# Antibody variants against an Actinomycetes integrase

The target was an integrase from Actinomycetes, possibly a single domain of it: MREDAMTGRPQGMSREDLLTLPVAVDLETGNRALGLGRSKGYALAKRGQYPCKVLRLGNAYRVVTADLLELLGLAA

The starting antibody Fv, with VH and VL each numbered sequentially: VH: QITLKESGPTLVKPTQTLTLTCTFSGFSVDEKGKNPSWIRQPPGKALEWLALITGRDFKQNNPSLKSRLTVTKDTSKNQVVLTMTNMDPVDTATYYCARSENGWVFDYWGQGTLVTVSS VL: DIQMTQSPSSLSTSVGDRVTITCRASQGISSYLAWYQQKPGKAPKLLIYEASKLQSGVASRFSGSGSGTDFTFTISSLQPEDVATYFCQQDRYFPLTFGQGTKLEIK

Structure prediction before any mutation:
Amino acid sequence: MREDAMTGRPQGMSREDLLTLPVAVDLETGNRALGLGRSKGYALAKRGQYPCKVLRLGNAYRVVTADLLELLGLAA
Amino acid sequence: QITLKESGPTLVKPTQTLTLTCTFSGFSVDEKGKNPSWIRQPPGKALEWLALITGRDFKQNNPSLKSRLTVTKDTSKNQVVLTMTNMDPVDTATYYCARSENGWVFDYWGQGTLVTVSS
Amino acid sequence: DIQMTQSPSSLSTSVGDRVTITCRASQGISSYLAWYQQKPGKAPKLLIYEASKLQSGVASRFSGSGSGTDFTFTISSLQPEDVATYFCQQDRYFPLTFGQGTKLEIK
């Protein structure tokens, strides 16, 4: 049985991808940047334990890009 | 003035755990945008990046070393500690601590410490 | 992982000559490439970042160019103090990876 690429580990984002993100991104994008799986990322966001700032806008989570870059050591 | 200094044993035996400490002066290891890192260089060979920890405690380890690596910070001493388990003679190298700023390129380096792994 | 391959492995030339060293990435790294100088028994020193940006305090005879997979490091006029090994490093993706180095000597 061949292993599907969709069952592999999340791929990290390039430095260029990270530096060109919009001011806020969805949780999936934040998870890719941090190397988190979908389930773990959602659980952390729901518990208020996401590694960087997350805004809750209705039923959606938004990751604040400036804080994400600071966390990753790409900005002060 | 920014300085970085590696400390720890220079000789370890195969299977032992190596613990190296880097002491930083001139900036805080918790400072935003400052990213302590460990890099090693076997004699006569290329540099190999081992691990990075950001001021906000985001960590990345070289996956080629799997779970052998642990990097921690001690903010009260302004230190970063590398722990590397199950040492082997192929791990003989000069170990450098380094720092990047707003990126993952290293603008400050310690002078390095040679760690020899042999019986 | 992104492999970084440098050419040549070693180079011997005269003071005042133009020196060119190349670095090739196994996949695209945009402009996220740095160059370091390392003298025997010493830690590396950062010279160039983002392919072409000169680090503060570094002499202007050092320069870099390129993007994508092919990069060039140049010393416009070789000085005696430039005898060293030179390394490239990519910082687009983890793990961060270095070239194997180019040893530069004076004839």

Every structure and every statement about binding below came from computation, not from experiment.

Trial 1. The starting design served as the first template. VL D91Q replaced a CDR-L3 aspartate that formed a salt bridge with target R15. Predicted binding was reduced, and D91 stayed. The model could not place the variant reliably on the target. Glutamine is longer and uncharged, so it was probably a poorer partner for the arginine.

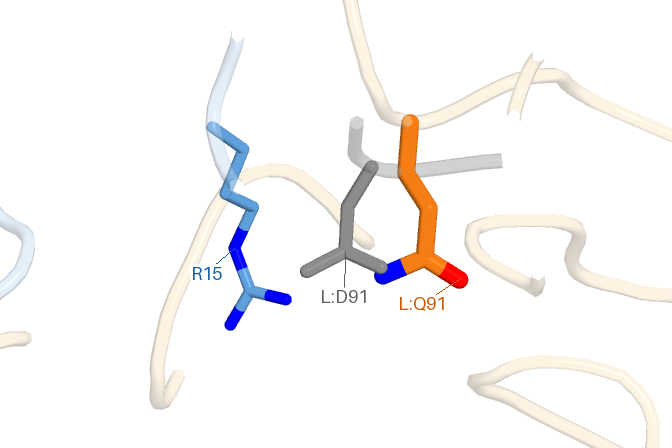
VL D91Q beside target R15, with the old side chain in gray, the new one in orange and the target's residues in blue. Throughout, dashed lines are the polar contacts of just the one model drawn; a bond that most other predictions lack is treated as absent in the text.

Trial 2. VH W104L changed a CDR-H3 tryptophan that hydrogen-bonded to the backbone of target L72 and lay against L74. The variant was much less likely to bind, by the model, and was dropped. No dependable pose emerged. Leucine is hydrophobic too, but it lacks the broad ring and its NH donor, either of which may have mattered.

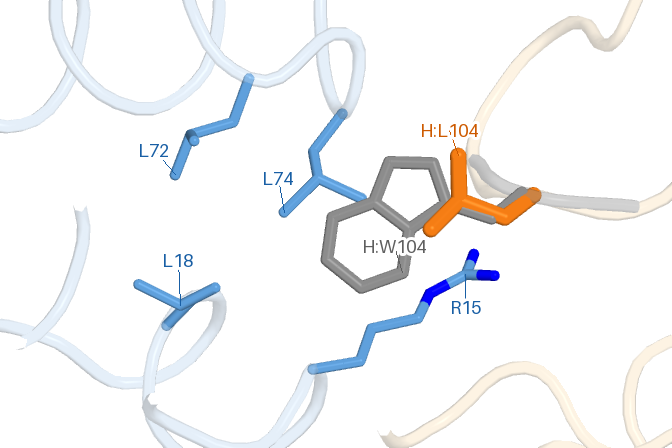
VH W104L laid onto the template's pose, with target R15, L18, L72 and L74.

Trial 3. VH G103D was combined with VL Y32F/D91I. VH G103 shared a backbone hydrogen bond with target G73, VL Y32 in CDR-L1 touched target R15, E16 and L19, and VL D91 paired with R15. Predicted binding was essentially unchanged, and the template was kept. VH D103 preserved the backbone bond and formed a salt bridge with R15, VL I91 rested against that arginine, and VL F32 lost contact with L19. VH R56 also gained a hydrogen bond to the backbone of target P51. The new aspartate may have compensated for the one removed, although these replacements were not tested separately.

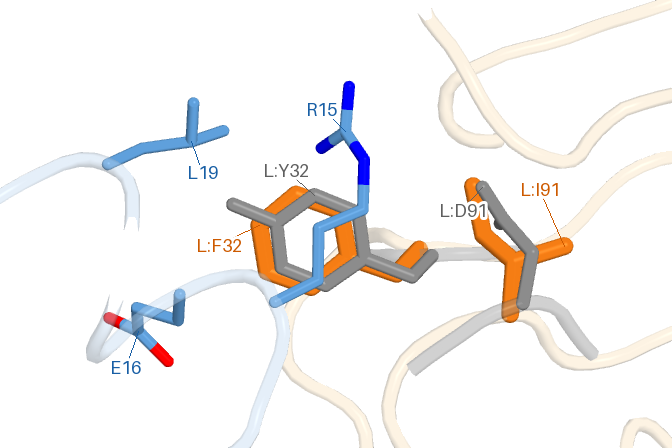
VL Y32F/D91I with target R15, E16 and L19.

Trial 4. VH R56K altered a CDR-H2 arginine that formed salt bridges with target D67 and E70 and leaned on E70 and L71, all in a helix. The variant was expected to be a far weaker binder, so R56 remained. Its position on the target was uncertain. Since lysine keeps the positive charge, the site probably depended on arginine's reach and its flat, branched end, which can engage neighboring acids at once.

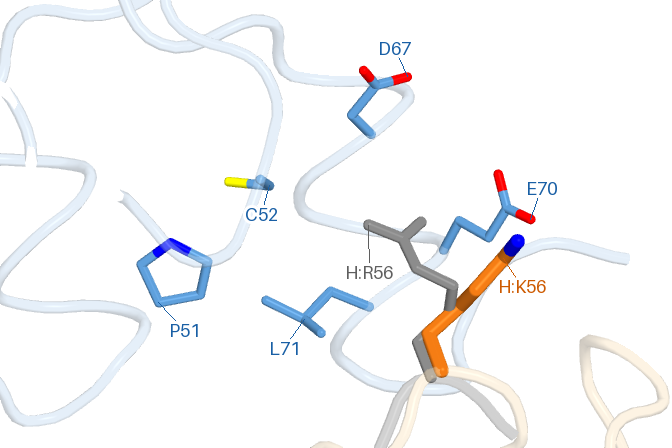
VH R56K with target P51, C52, D67, E70 and L71.

Trial 5. VH F58Y added a hydroxyl to a CDR-H2 ring nestled against target L34, L71 and L72. Predicted binding stayed about level, and the template retained F58. Tyrosine touched the same leucines, suggesting that the ring did the work on this hydrophobic patch.

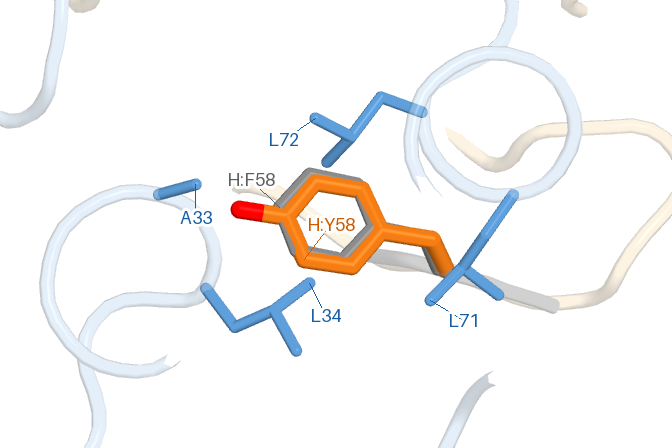
VH F58Y with target A33, L34, L71 and L72.

Trial 6. VH G33A put a methyl group on a CDR-H1 glycine that only grazed target G73, A75 and A76. By the model, the variant was about as likely to bind, and it was not adopted. Alanine settled against A75 and A76, but VH N102 lost its contacts with those residues, and VL S30 lost its hydrogen bond to target E16. The gains and losses may have canceled out.

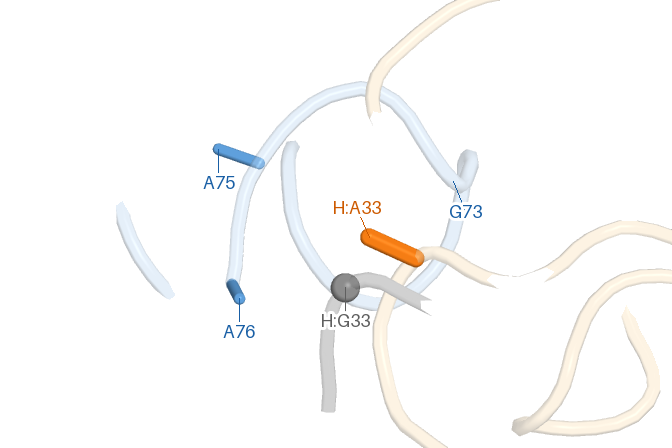
VH G33A with target G73, A75 and A76.

Trial 7. VL S30T replaced the CDR-L1 serine that hydrogen-bonded to target E16. There was no real change in predicted binding, and S30 stayed. Threonine merely brushed E16, which suggested that the serine's bond contributed little.

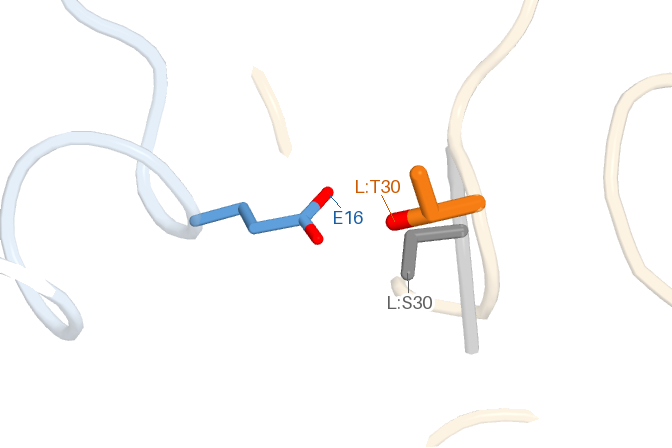
VL S30T with target E16.

Trial 8. VH V105Y came together with VL E50P/Y93D. VH V105 in CDR-H3 had no consistent target contact, VL E50 in CDR-L2 formed a salt bridge with target R15, and VL Y93 in CDR-L3 lay against target S14. Predicted binding was greatly improved, and this variant became the template. VH Y105 just reached R15, VL P50 made no lasting contact, and VL D93 still touched S14. The framework residue VL Y49 gained a hydrogen bond to R15, while VL S30 and R92 lost theirs to target E16 and S14, respectively. These contacts did not readily explain so large a gain, and no single replacement could be credited.

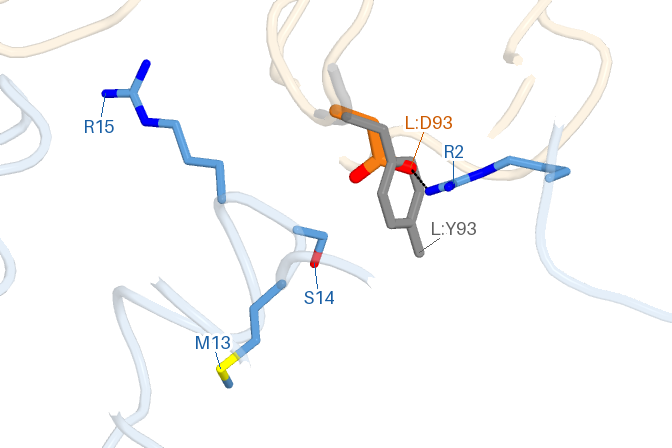
VL Y93D with target R2, M13, S14 and R15.

Trial 9. VH K32P exchanged a CDR-H1 lysine that touched target E70 and A76 and formed a salt bridge with E70. The variant was expected to bind about as well as the template, which kept K32. Proline stayed against E70 without the salt bridge or the A76 contact, so neither appeared essential.

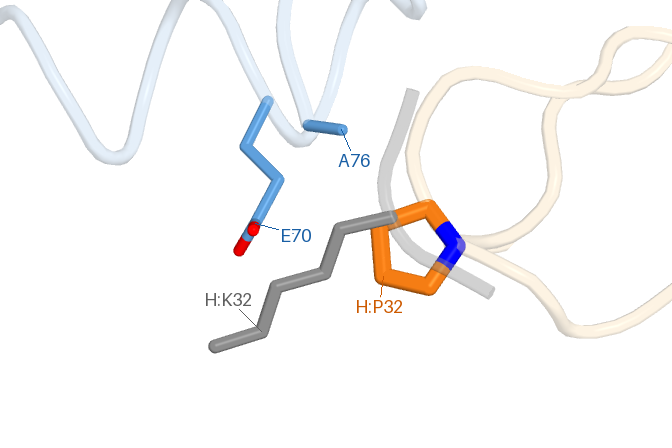
VH K32P with target E70 and A76.

Trial 10. VL D91P replaced the aspartate that still paired with target R15. Predicted binding was sharply reduced, and the replacement was discarded. Proline hardly reached R15, and VL Y49 lost its bond to that arginine. VH K32 lost contact with target A76, and VH N102 shifted its hydrogen bond from the backbone of A76 to that of A75. Removing the charge without supplying another acid probably hurt, and proline may also have distorted the loop.

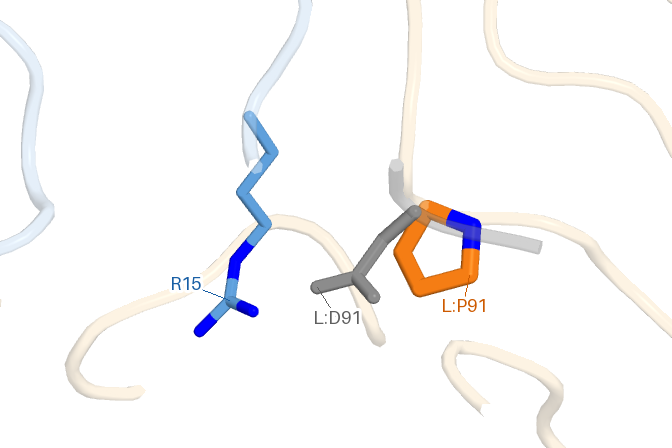
VL D91P with target R15.

Trial 11. VH N35P changed a CDR-H1 asparagine that sat against target G73 and hydrogen-bonded to its backbone. The model rated the variant far less likely to bind, and N35 was retained. No reliable bound arrangement was found. Proline cannot donate that hydrogen bond, and its ring may have strained the local antibody backbone.

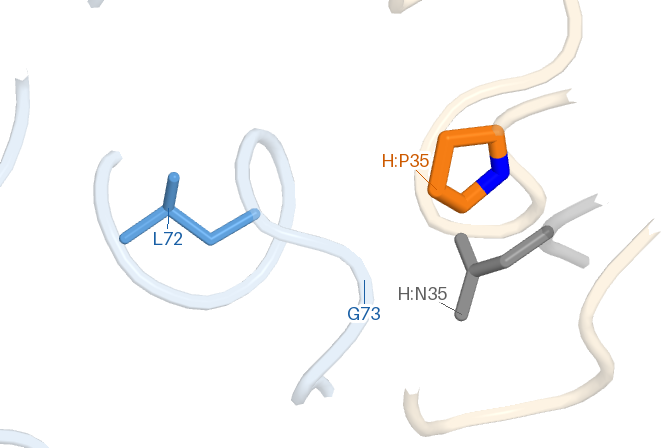
VH N35P with target L72 and G73.

Trial 12. VL Y49P/D91I/R92L altered residues that met target R15 through a hydrogen bond, a salt bridge and a backbone-to-backbone bond, respectively. VL R92 also touched target S14. A much weaker binder was expected, so the template stood. The pose was too uncertain to show new contacts. Stripping polar partners from R15 was a plausible cause, since I91 came with no new acid as it had in trial 3, but the individual effects could not be separated.

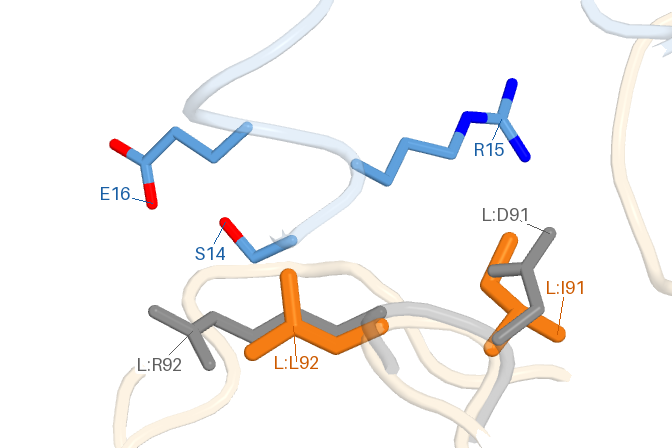
VL D91I/R92L laid onto the template's pose, with target S14, R15 and E16.

Trial 13. VH T54V replaced a CDR-H2 threonine that hydrogen-bonded to the backbone of target L71 and contacted L72 and G73. Predicted binding was greatly reduced, and T54 stayed. The model did not settle on a convincing complex. Valine has nearly the same shape, with a methyl in place of the hydroxyl, which pointed to the hydrogen bond as the important feature.

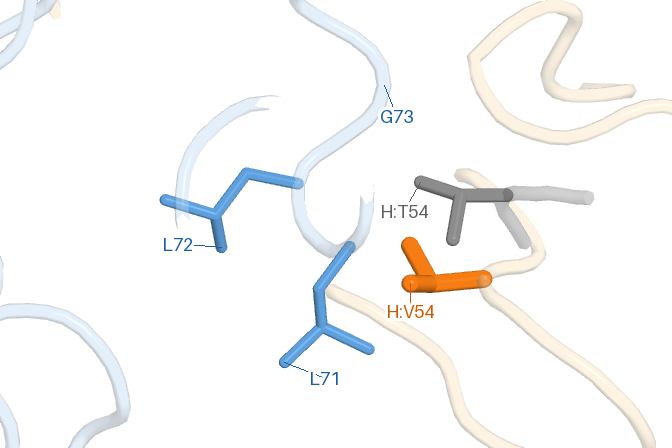
VH T54V laid onto the template's pose, with target L71, L72 and G73.

Trial 14. VL R92W swapped out the CDR-L3 arginine that lay against target S14 and shared a backbone hydrogen bond with R15. This left predicted binding roughly unchanged and was not carried forward. Tryptophan kept those contacts and also touched target E16, while VL Y32 lost its own contact there. One ring may simply have taken over from another.

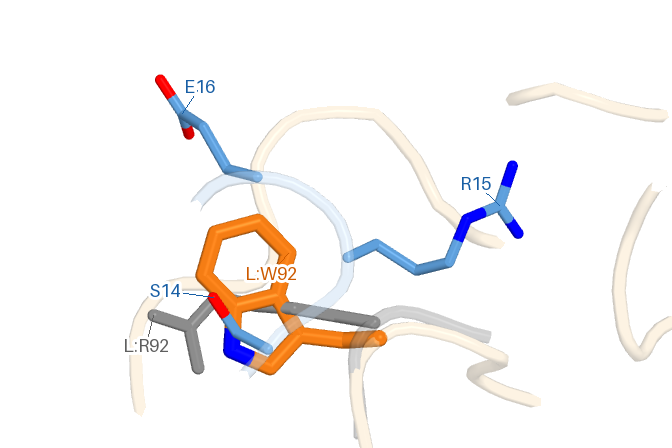
VL R92W with target S14, R15 and E16.

Trial 15. VL R92Q changed the same arginine, with its contacts to target S14 and the R15 backbone. The variant was expected to be a much stronger binder and became the template. Glutamine preserved those contacts and added hydrogen bonds to the backbone and side chain of target E16. Its amide can both donate and accept hydrogen bonds, which probably suited the start of this helix better than arginine or tryptophan did.

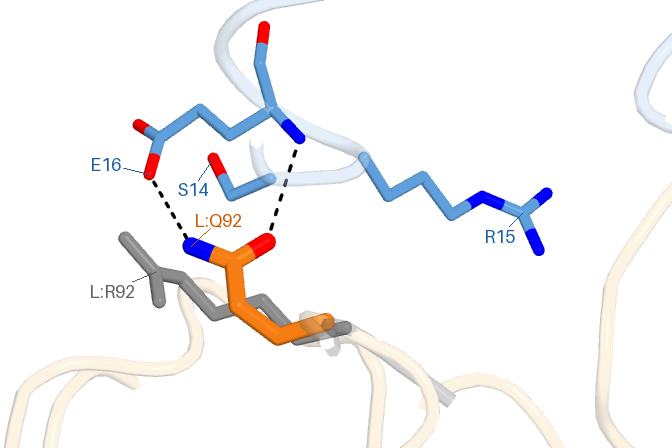
VL R92Q with target S14, R15 and E16.

Trial 16. VH Q60Y replaced a CDR-H2 glutamine that had no persistent contact with the target. Predicted binding was improved, and the replacement was kept. Tyrosine lay against target G8, in a loop near the N-terminus. Glycine leaves its backbone exposed, which may have given the flat ring a surface to rest on.

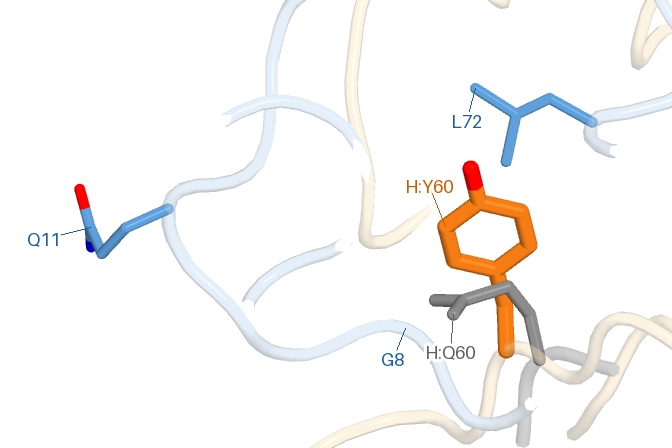
VH Q60Y with target G8, Q11 and L72.

The best design overall carried VH Q60Y/V105Y and VL E50P/R92Q/Y93D, had a confidently modeled interface, and was predicted to bind far better than the start: VH: QITLKESGPTLVKPTQTLTLTCTFSGFSVDEKGKNPSWIRQPPGKALEWLALITGRDFKYNNPSLKSRLTVTKDTSKNQVVLTMTNMDPVDTATYYCARSENGWYFDYWGQGTLVTVSS VL: DIQMTQSPSSLSTSVGDRVTITCRASQGISSYLAWYQQKPGKAPKLLIYPASKLQSGVASRFSGSGSGTDFTFTISSLQPEDVATYFCQQDQDFPLTFGQGTKLEIK

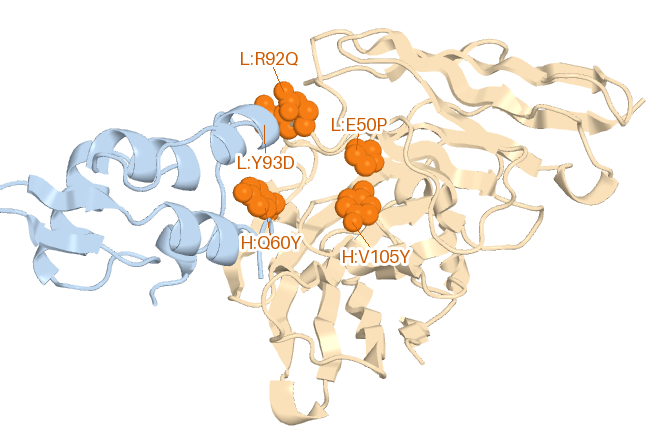
The whole final complex, with the target in pale blue, the binder in pale orange and the side chains that differ from the start as orange spheres.

The predictions favored a binder that gripped two main regions of this target. Along the C-terminal stretch from D67 to A76, they favored hydrogen bonds to the target backbone from VH N35, T54 and W104, an arginine at VH 56 for the acidic helix, and an aromatic ring at VH 58 for the leucine patch. Around target S14 to E16, they favored an acid facing R15, supplied by VL D91 and accompanied by a hydrogen bond from VL Y49, and a glutamine at VL 92 to engage E16. A tyrosine at VH 60 added contact with target G8, while VH V105Y and VL E50P/Y93D were supported only as a set.

VH K32P, VH G33A and VL S30T made little difference. The replacements to avoid, by the model, were proline at VH 35 or VL 91, removal of the VL 91 acid without a substitute, and the seemingly mild VH T54V, R56K and W104L, each of which kept shape, charge or hydrophobicity but gave up a specific hydrogen-bonding group.